User: The target is a nucleotidyltransferase domain-containing protein from an Acidobacteriota bacterium, possibly a single domain of it.

Target sequence: MISNPNVDPARPRTAARQRNAAAARASSGPRGAAAEFAAALRERYGDALVDARLFGSCARGEMREDSDVDVAVVLEQVDWRTRRDVIDLSADVGLAHDVLLSATVLDRETLERWRRQERALVLDIERDGLPL

Starting binder, a 68-residue minibinder: QKRIKKLIKRFRKMIMRLYKARLKREKKEPGKSDPDDRDYFIYKFADYDYALRKLERKQKKFEKKKKR

Backbone model:
């Protein structure tokens, strides 16, 4: 059967441009701050980081000039030192990007319990949230 | 320097917003807050307060360096 007739090695590929446009938005402004924060969380916590999501007005495309940047940080377990380390990191990255990063720190058990309870916060994170 | 001052003001506004949201929830459903809901607000206050105090310490260090 005839293979894809549009496969032409000489035709320019623009996939890199599509990737670069997304990366450029991620590297500057509110989304850039969230992406840098999530990358630092992955480096520090590895598999203990269950999920990092942008949520709230920023994720919905409803940001205003002075909106905070809401990031859900779900870890396997959270104690007071871990919570402080996450908030410390969010303040440093937020300052570097001139944005208020509002980290919402949850452990896996709390997230799963609140999901069963259909709490509005979890619906906002999971319905509207964007993976980081 | 002015970036830190701007963020400090925004954190103070956010802390006040959180306080007002807590009061509004208590007024709507008096005494109905479950332990998880109460803990969420307590931790959120503590988190914002920690971030605010960190920024205030950085601001003081920058002000001292500028005076030299």
């Amino acid at each position: 059967m005839i293979s894809n007739p549009n496969v032409d090695p000489a035709r320019p590929r623009t996939a890199a441009r599509q990737r670069n446009a997304a990366a450029a938005r991620a590297s500057s402004g509110p989304r850039g701050a969230a992406a840098e924060f999530a990358a630092a969380l992955r480096e520090r916590y590895g598999d203990a980081l269950v999920d990092a999501r942008l949520f709230g007005s920023c994720a919905r495309g409803e940001m205003r000039e002075d909106s905070d940047v809401d990031v859900a940080v779900v870890l396997e377990q959270v104690d007071w030192r871990t919570r402080r380390d996450v908030i410390d990191l969010s303040a440093d990255v937020g300052l570097a990007h001139d944005v208020l990063l509002s980290a919402t720190v949850l452990d896996r058990e709390t997230l799963e319990r609140w999901r069963r309870q259909e709490r509005a916060l979890v619906l906002d994170i999971e319905r509207d949230g964007l993976p980081l | 320097q002015k970036r830190i001052k701007k963020l400090i003001k925004r954190f103070r506004k956010m802390i006040m917003r959180l306080y007002k949201a807590r009061l509004k929830r208590e007024k709507k459903e008096p005494g109905k807050s479950d332990p998880d809901d109460r803990d969420y607000f307590i931790y959120k206050f503590a988190d914002y307060d920690y971030a605010l105090r960190k920024l205030e310490r950085k601001q003081k260090k920058f002000e001292k360096k500028k005076k030299r």

Where do they meet?

Expert: The binder's first helix lies against target L95 and the loop residues D66, D98 and L100. Its second helix crosses the target helix running from R83 to L95, the strand from S102 to T104, and a patch around R113 and W114. All structures and outcomes here are computed predictions, untested by experiment.

User: Taking that binder as the baseline, what does K54→Y do?

Expert: It ranks worse. Binder K54, on the second helix, rests against target A91 and forms salt bridges with D88 and D92. Tyrosine reaches the same residues and hydrogen bonds to D92, but a neutral ring probably cannot replace a positive charge between these carboxylates.

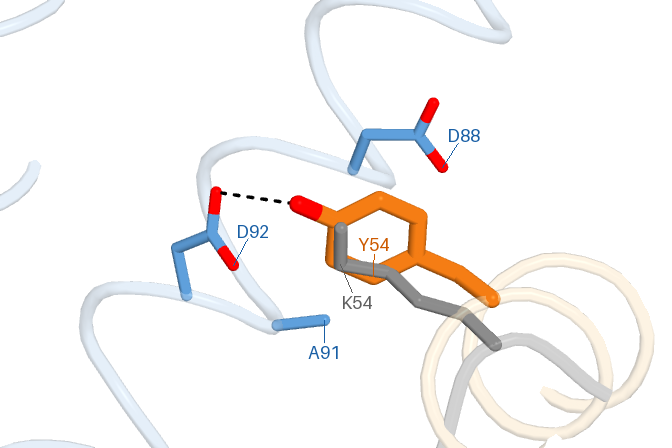
K54→Y beside target D88, A91 and D92, with the old side chain gray, the new one orange and target residues blue. Each close-up shows one of several predicted models, with close polar atoms joined by dashes; a bond that most other predictions lack is treated as absent in the text.

User: What about D47→Y + K58→M?

Expert: Predicted affinity is far lower. In the baseline's second helix, D47 pairs with target R83 and R84, while K58 pairs with D92 and leans on L95. Both substitutions remove a complementary charge, and the mutant cannot be placed reliably on the target. The damage cannot be divided between them.

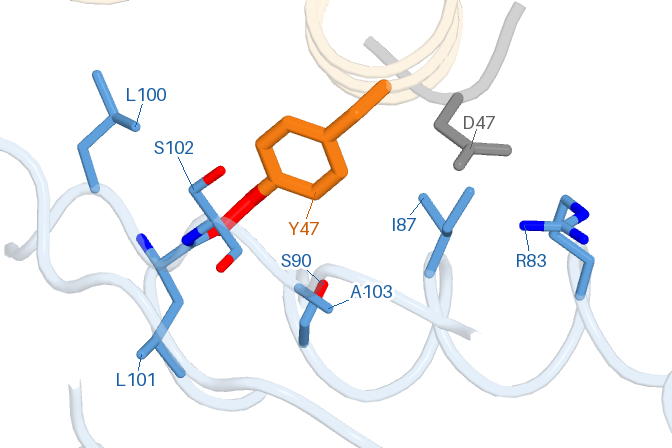
D47→Y with target residues including R83, I87 and S102.

User: And K58→G alone?

Expert: This is predicted to destabilize the complex. Glycine keeps neither the salt bridge to target D92 nor the contact with L95. It also favors helices poorly, which may add to the cost.

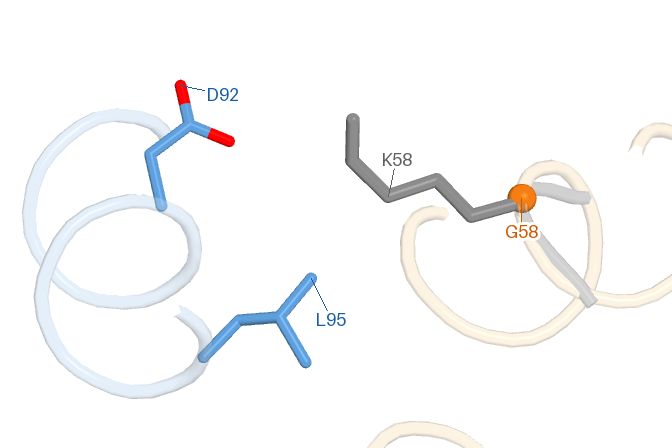
K58→G near target D92 and L95.

User: How does K54→Y + K58→Q fare?

Expert: The modelled interface deteriorates sharply. Y54 again hydrogen bonds to target D92, Q58 makes no lasting contact, and binder Y50 slips off target R84 and D88. The drop exceeds that of K54→Y alone, plausibly because neither lysine is left to balance the acidic face of the target helix.

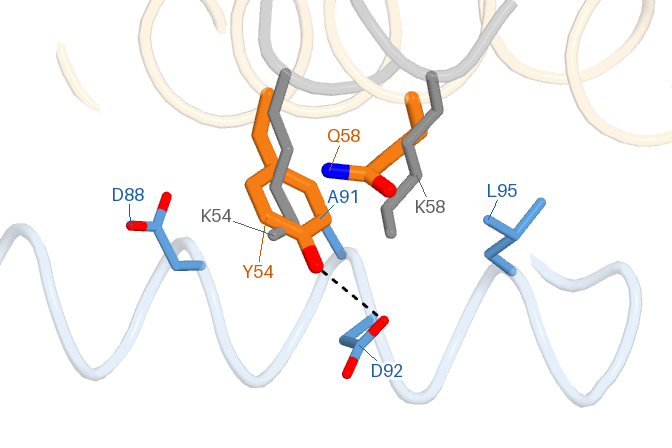
K54→Y + K58→Q with target D88, A91, D92 and L95.

User: What happens with D47→I + A51→F?

Expert: The mutant is far inferior by the score. Isoleucine gives up binder D47's salt bridges to target R83 and R84. A51, a helical turn away, only grazes target I87 and A91, yet may lack room for a ring. With the binding arrangement now uncertain, lost charge and crowding both remain possible causes.

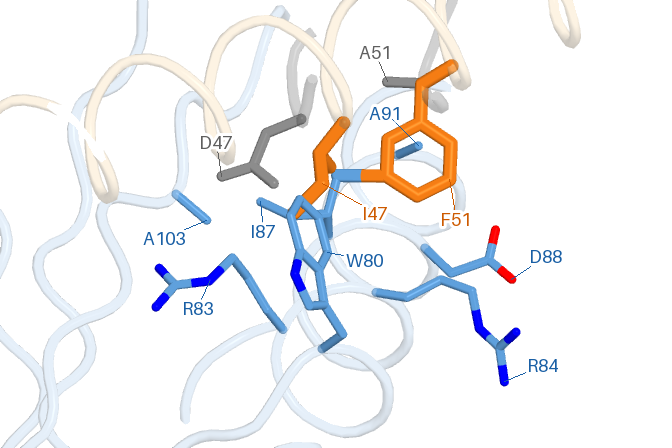
D47→I + A51→F among target R83, R84, I87 and A91.

User: And R3→Q + Y40→R?

Expert: It ranks much worse. Binder R3, early in the first helix, hydrogen bonds to the backbone of target L95 and lies against L95 and D98, whereas glutamine only brushes L95. On the second helix, Y40 covers target W114 and L121, while arginine just skims A120 and L121. Binder L7 also leaves target V99 and L100. Separate parts of the site loosen together, so neither substitution can be singled out.

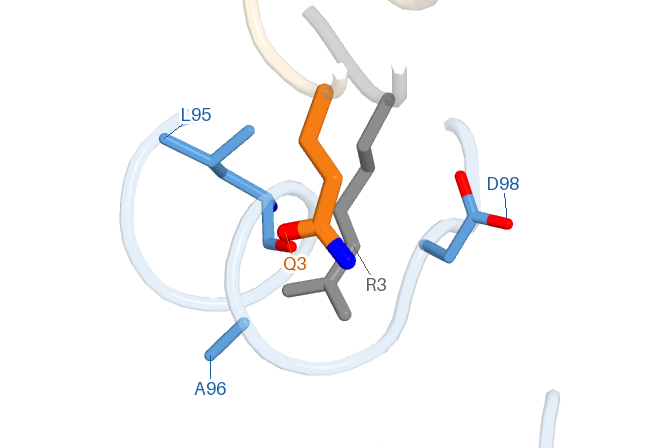
R3→Q beside target L95, A96 and D98.

User: What does F11→Y give?

Expert: Predicted affinity is higher, and this mutant becomes the baseline. Either ring sits against target L100 from the first helix. The added hydroxyl shows no new hydrogen bond, and binder Y48 loses some contact with target S102, so the contacts do not explain the gain.

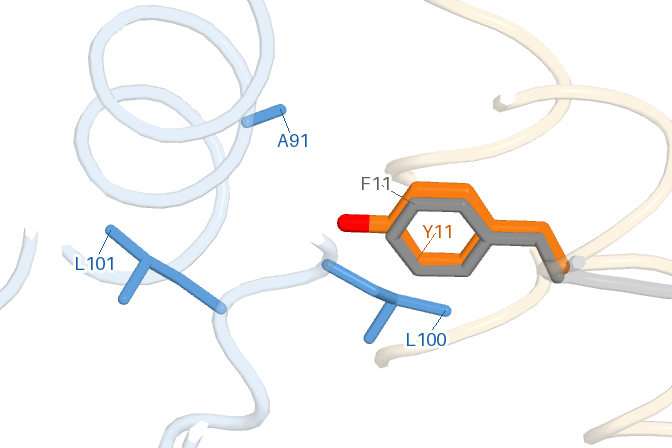
F11→Y with target A91, L100 and L101.

User: With Y11 in place, what about R10→K?

Expert: The ranking is essentially unchanged, so the baseline keeps arginine. Binder R10, on the first helix, hydrogen bonds to the backbone of target D66 and S67 and touches L100. Lysine retains only the L100 contact. A long, positive side chain therefore seems sufficient here.

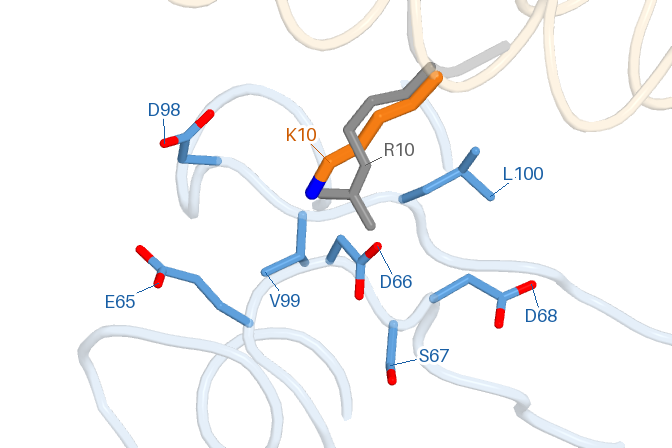
R10→K near target D66, S67, D68 and L100.

User: And M14→Y + D36→H?

Expert: The modelled interface deteriorates. Binder M14, on the first helix, hardly reaches target D68 and L100; tyrosine contacts both and hydrogen bonds to S102. However, binder K44 and Y48 lose their own hydrogen bonds to that serine. Early in the second helix, D36 forms salt bridges with target R113 and R119 and a hydrogen bond with W114, while histidine engages only R113. Competition for the serine or the missing negative charge could each be responsible.

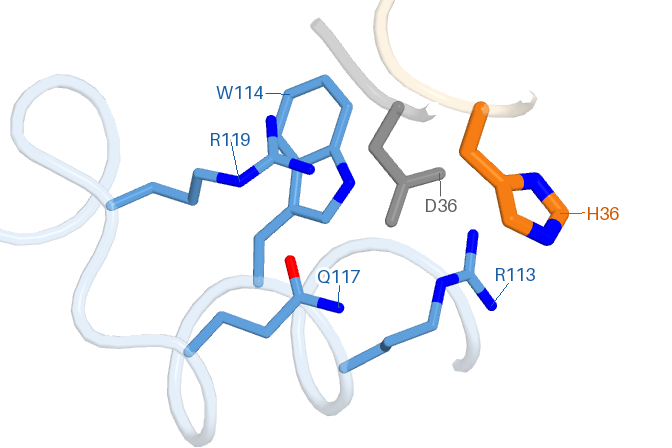
D36→H with target R113, W114, Q117 and R119.

User: How about D47→W + Y50→Q?

Expert: This is predicted to destabilize the complex severely. Tryptophan replaces the carboxylate paired with target R83, and glutamine replaces a second-helix ring that spans target R84, I87 and D88. No dependable binding geometry emerges, as with the earlier mutants that replace binder D47. That casts suspicion on position 47, though each carries a second substitution.

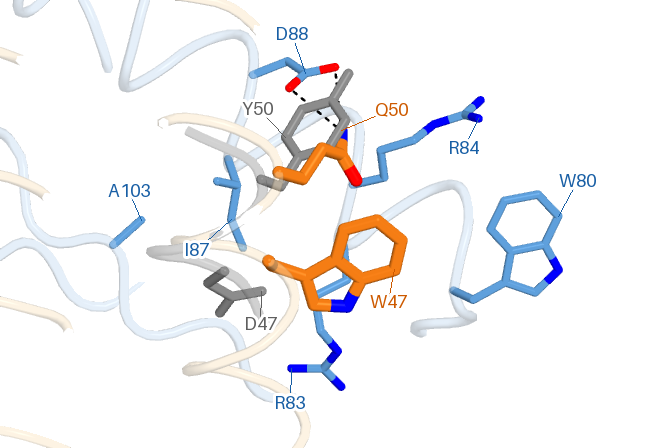
D47→W + Y50→Q among target R83, R84, I87 and D88.

User: What comes of I4→R + L7→V?

Expert: Predicted affinity is much lower. In the first helix, I4 touches target L95, and L7 spans L95 and L100. Arginine still reaches L95 but brings charge to a hydrophobic patch. The shorter valine touches L95 and D98 without reaching L100. Poorer coverage of these leucines is a likely cause, although the substitutions are not separated.

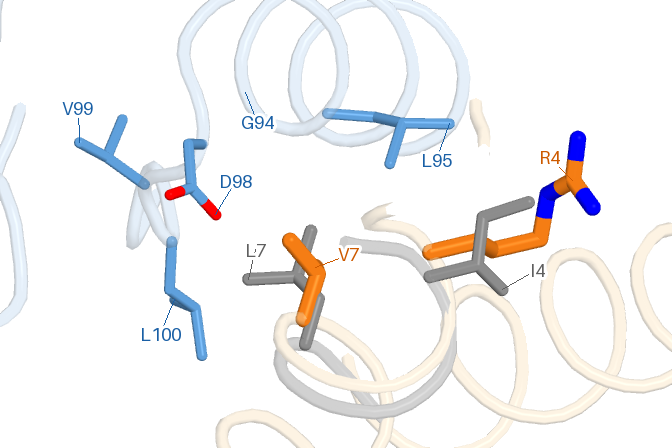
I4→R + L7→V with target L95, D98, V99 and L100.

User: And K54→P?

Expert: It is far inferior by the score. Proline loses the lysine's salt bridges to target D88 and D92 and its contact with A91. It also lacks the backbone NH that a helix needs. Binder I4 and K58 both come away from target L95, consistent with a disturbance beyond the substituted position.

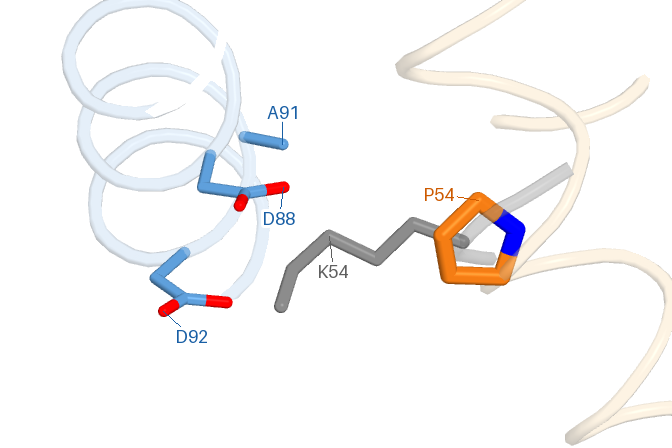
K54→P near target D88, A91 and D92.

User: What about R10→K + Y50→T?

Expert: It ranks about level with the baseline and is not carried forward. K10 again keeps only target L100. Threonine holds on to target I87 but gives up R84 and D88, and binder K54 loses its salt bridge to D88. Since R10→K alone is also neutral, the ring at 50 appears dispensable. That points further toward position 47 in D47→W + Y50→Q, though threonine and glutamine need not behave alike.

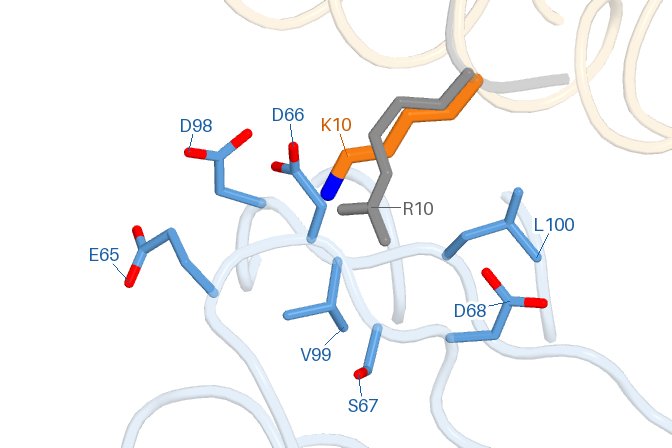
R10→K beside target D66, S67, D68 and L100.

User: How does M14→R + L55→Y do?

Expert: The modelled interface improves, and both substitutions join Y11 in the baseline. Where binder M14 makes only glancing contact, arginine forms a salt bridge with target D68 and a hydrogen bond to the D66 backbone. Binder R10 now pairs with D68 too. On the second helix, L55 scarcely meets target L95, whereas tyrosine lies against A91 and L95 and hydrogen bonds to the A91 backbone. Positive charge suits the acidic loop and a ring suits the nonpolar patch, but their individual contributions are unknown.

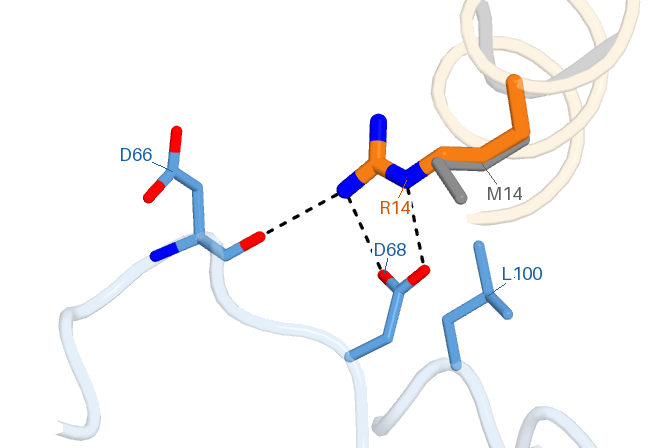
M14→R with target D66, D68 and L100.

User: What does R10→K do on this baseline?

Expert: Predicted affinity stays about the same, and R10 remains. Lysine keeps target L100 but loses the D68 salt bridge along with the backbone hydrogen bonds to D66 and S67. Binder R14 may serve that loop well enough, although the substitution is tolerated without R14 too.

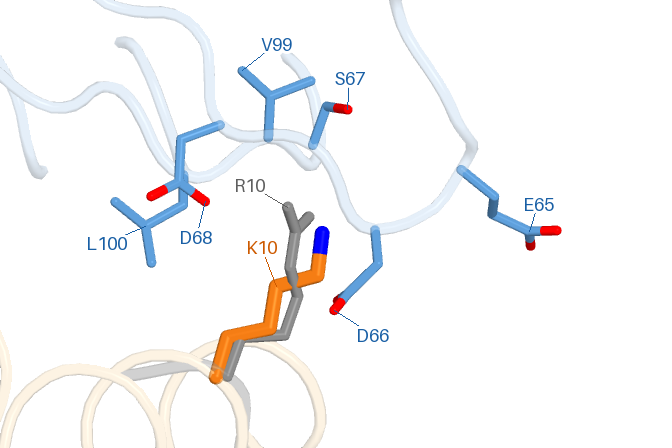
R10→K near target D66, S67, D68 and L100.

User: And D36→W + R53→Y?

Expert: The mutant ranks worse. Tryptophan lies against target W114, Q117 and R119 and hydrogen bonds to Q117, but forfeits the aspartate's salt bridges to R113 and R119. Binder Y40 also loses W114. Position 53, on the second helix, has no persistent contact as either residue, so position 36 is the likelier cause. Lost negative charge would fit the mutant containing D36→H as well.

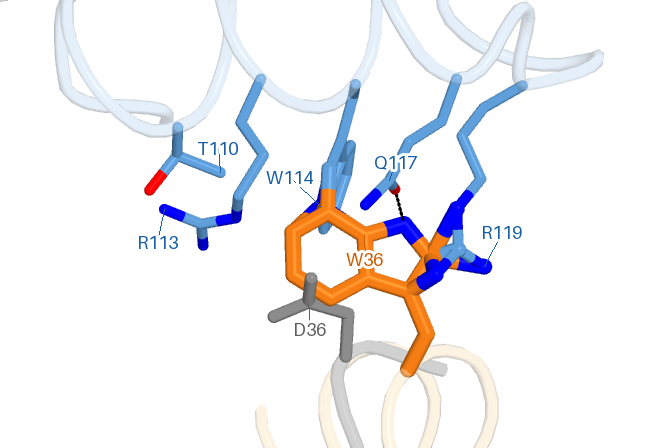
D36→W with target R113, W114, Q117 and R119.

User: Which design is best overall?

Expert: The one carrying F11→Y + M14→R + L55→Y. It ranks far better than the starting binder, and its interface is predicted with confidence.

Final sequence: QKRIKKLIKRYRKRIMRLYKARLKREKKEPGKSDPDDRDYFIYKFADYDYALRKYERKQKKFEKKKKR

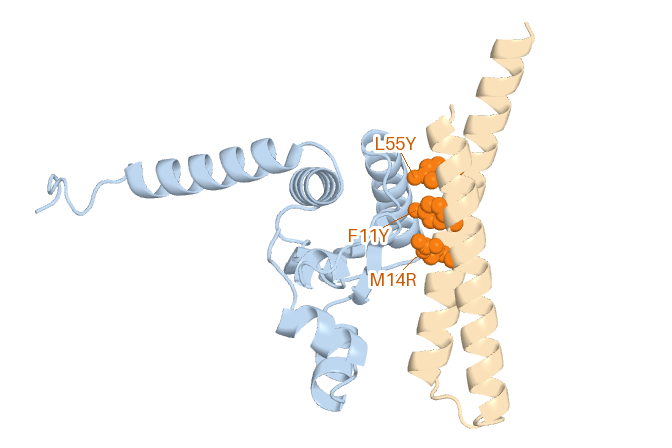
The final complex, with the target pale blue, the binder pale orange and side chains that differ from the start as orange spheres.

User: What does this target want from a binder?

Expert: The predictions favor opposite charges on its charged patches and good coverage of its leucines. Binder K54 and K58 suit the face bearing target D88, D92 and L95, and their support comes from single substitutions. Paired substitutions suggest keeping aspartate at binder 47 for target R83 and at 36 for R113 and R119. They also support R3, I4 and L7 around target L95 and L100, and Y40 against W114 and L121. Binder K44 and Y48 hydrogen bond to the target strand at S102, but neither is varied.

Tyrosine is preferred to phenylalanine at binder 11, and R14 with Y55 is favored as a pair, engaging target D68 and the A91 and L95 patch respectively. Position 10 accepts arginine or lysine, and 50 appears to accept threonine. The predictions discourage proline or glycine at the helical contact positions tried, thinning the hydrophobic cover, and trading a well-paired charge for a bulky neutral side chain, even one that makes a new hydrogen bond.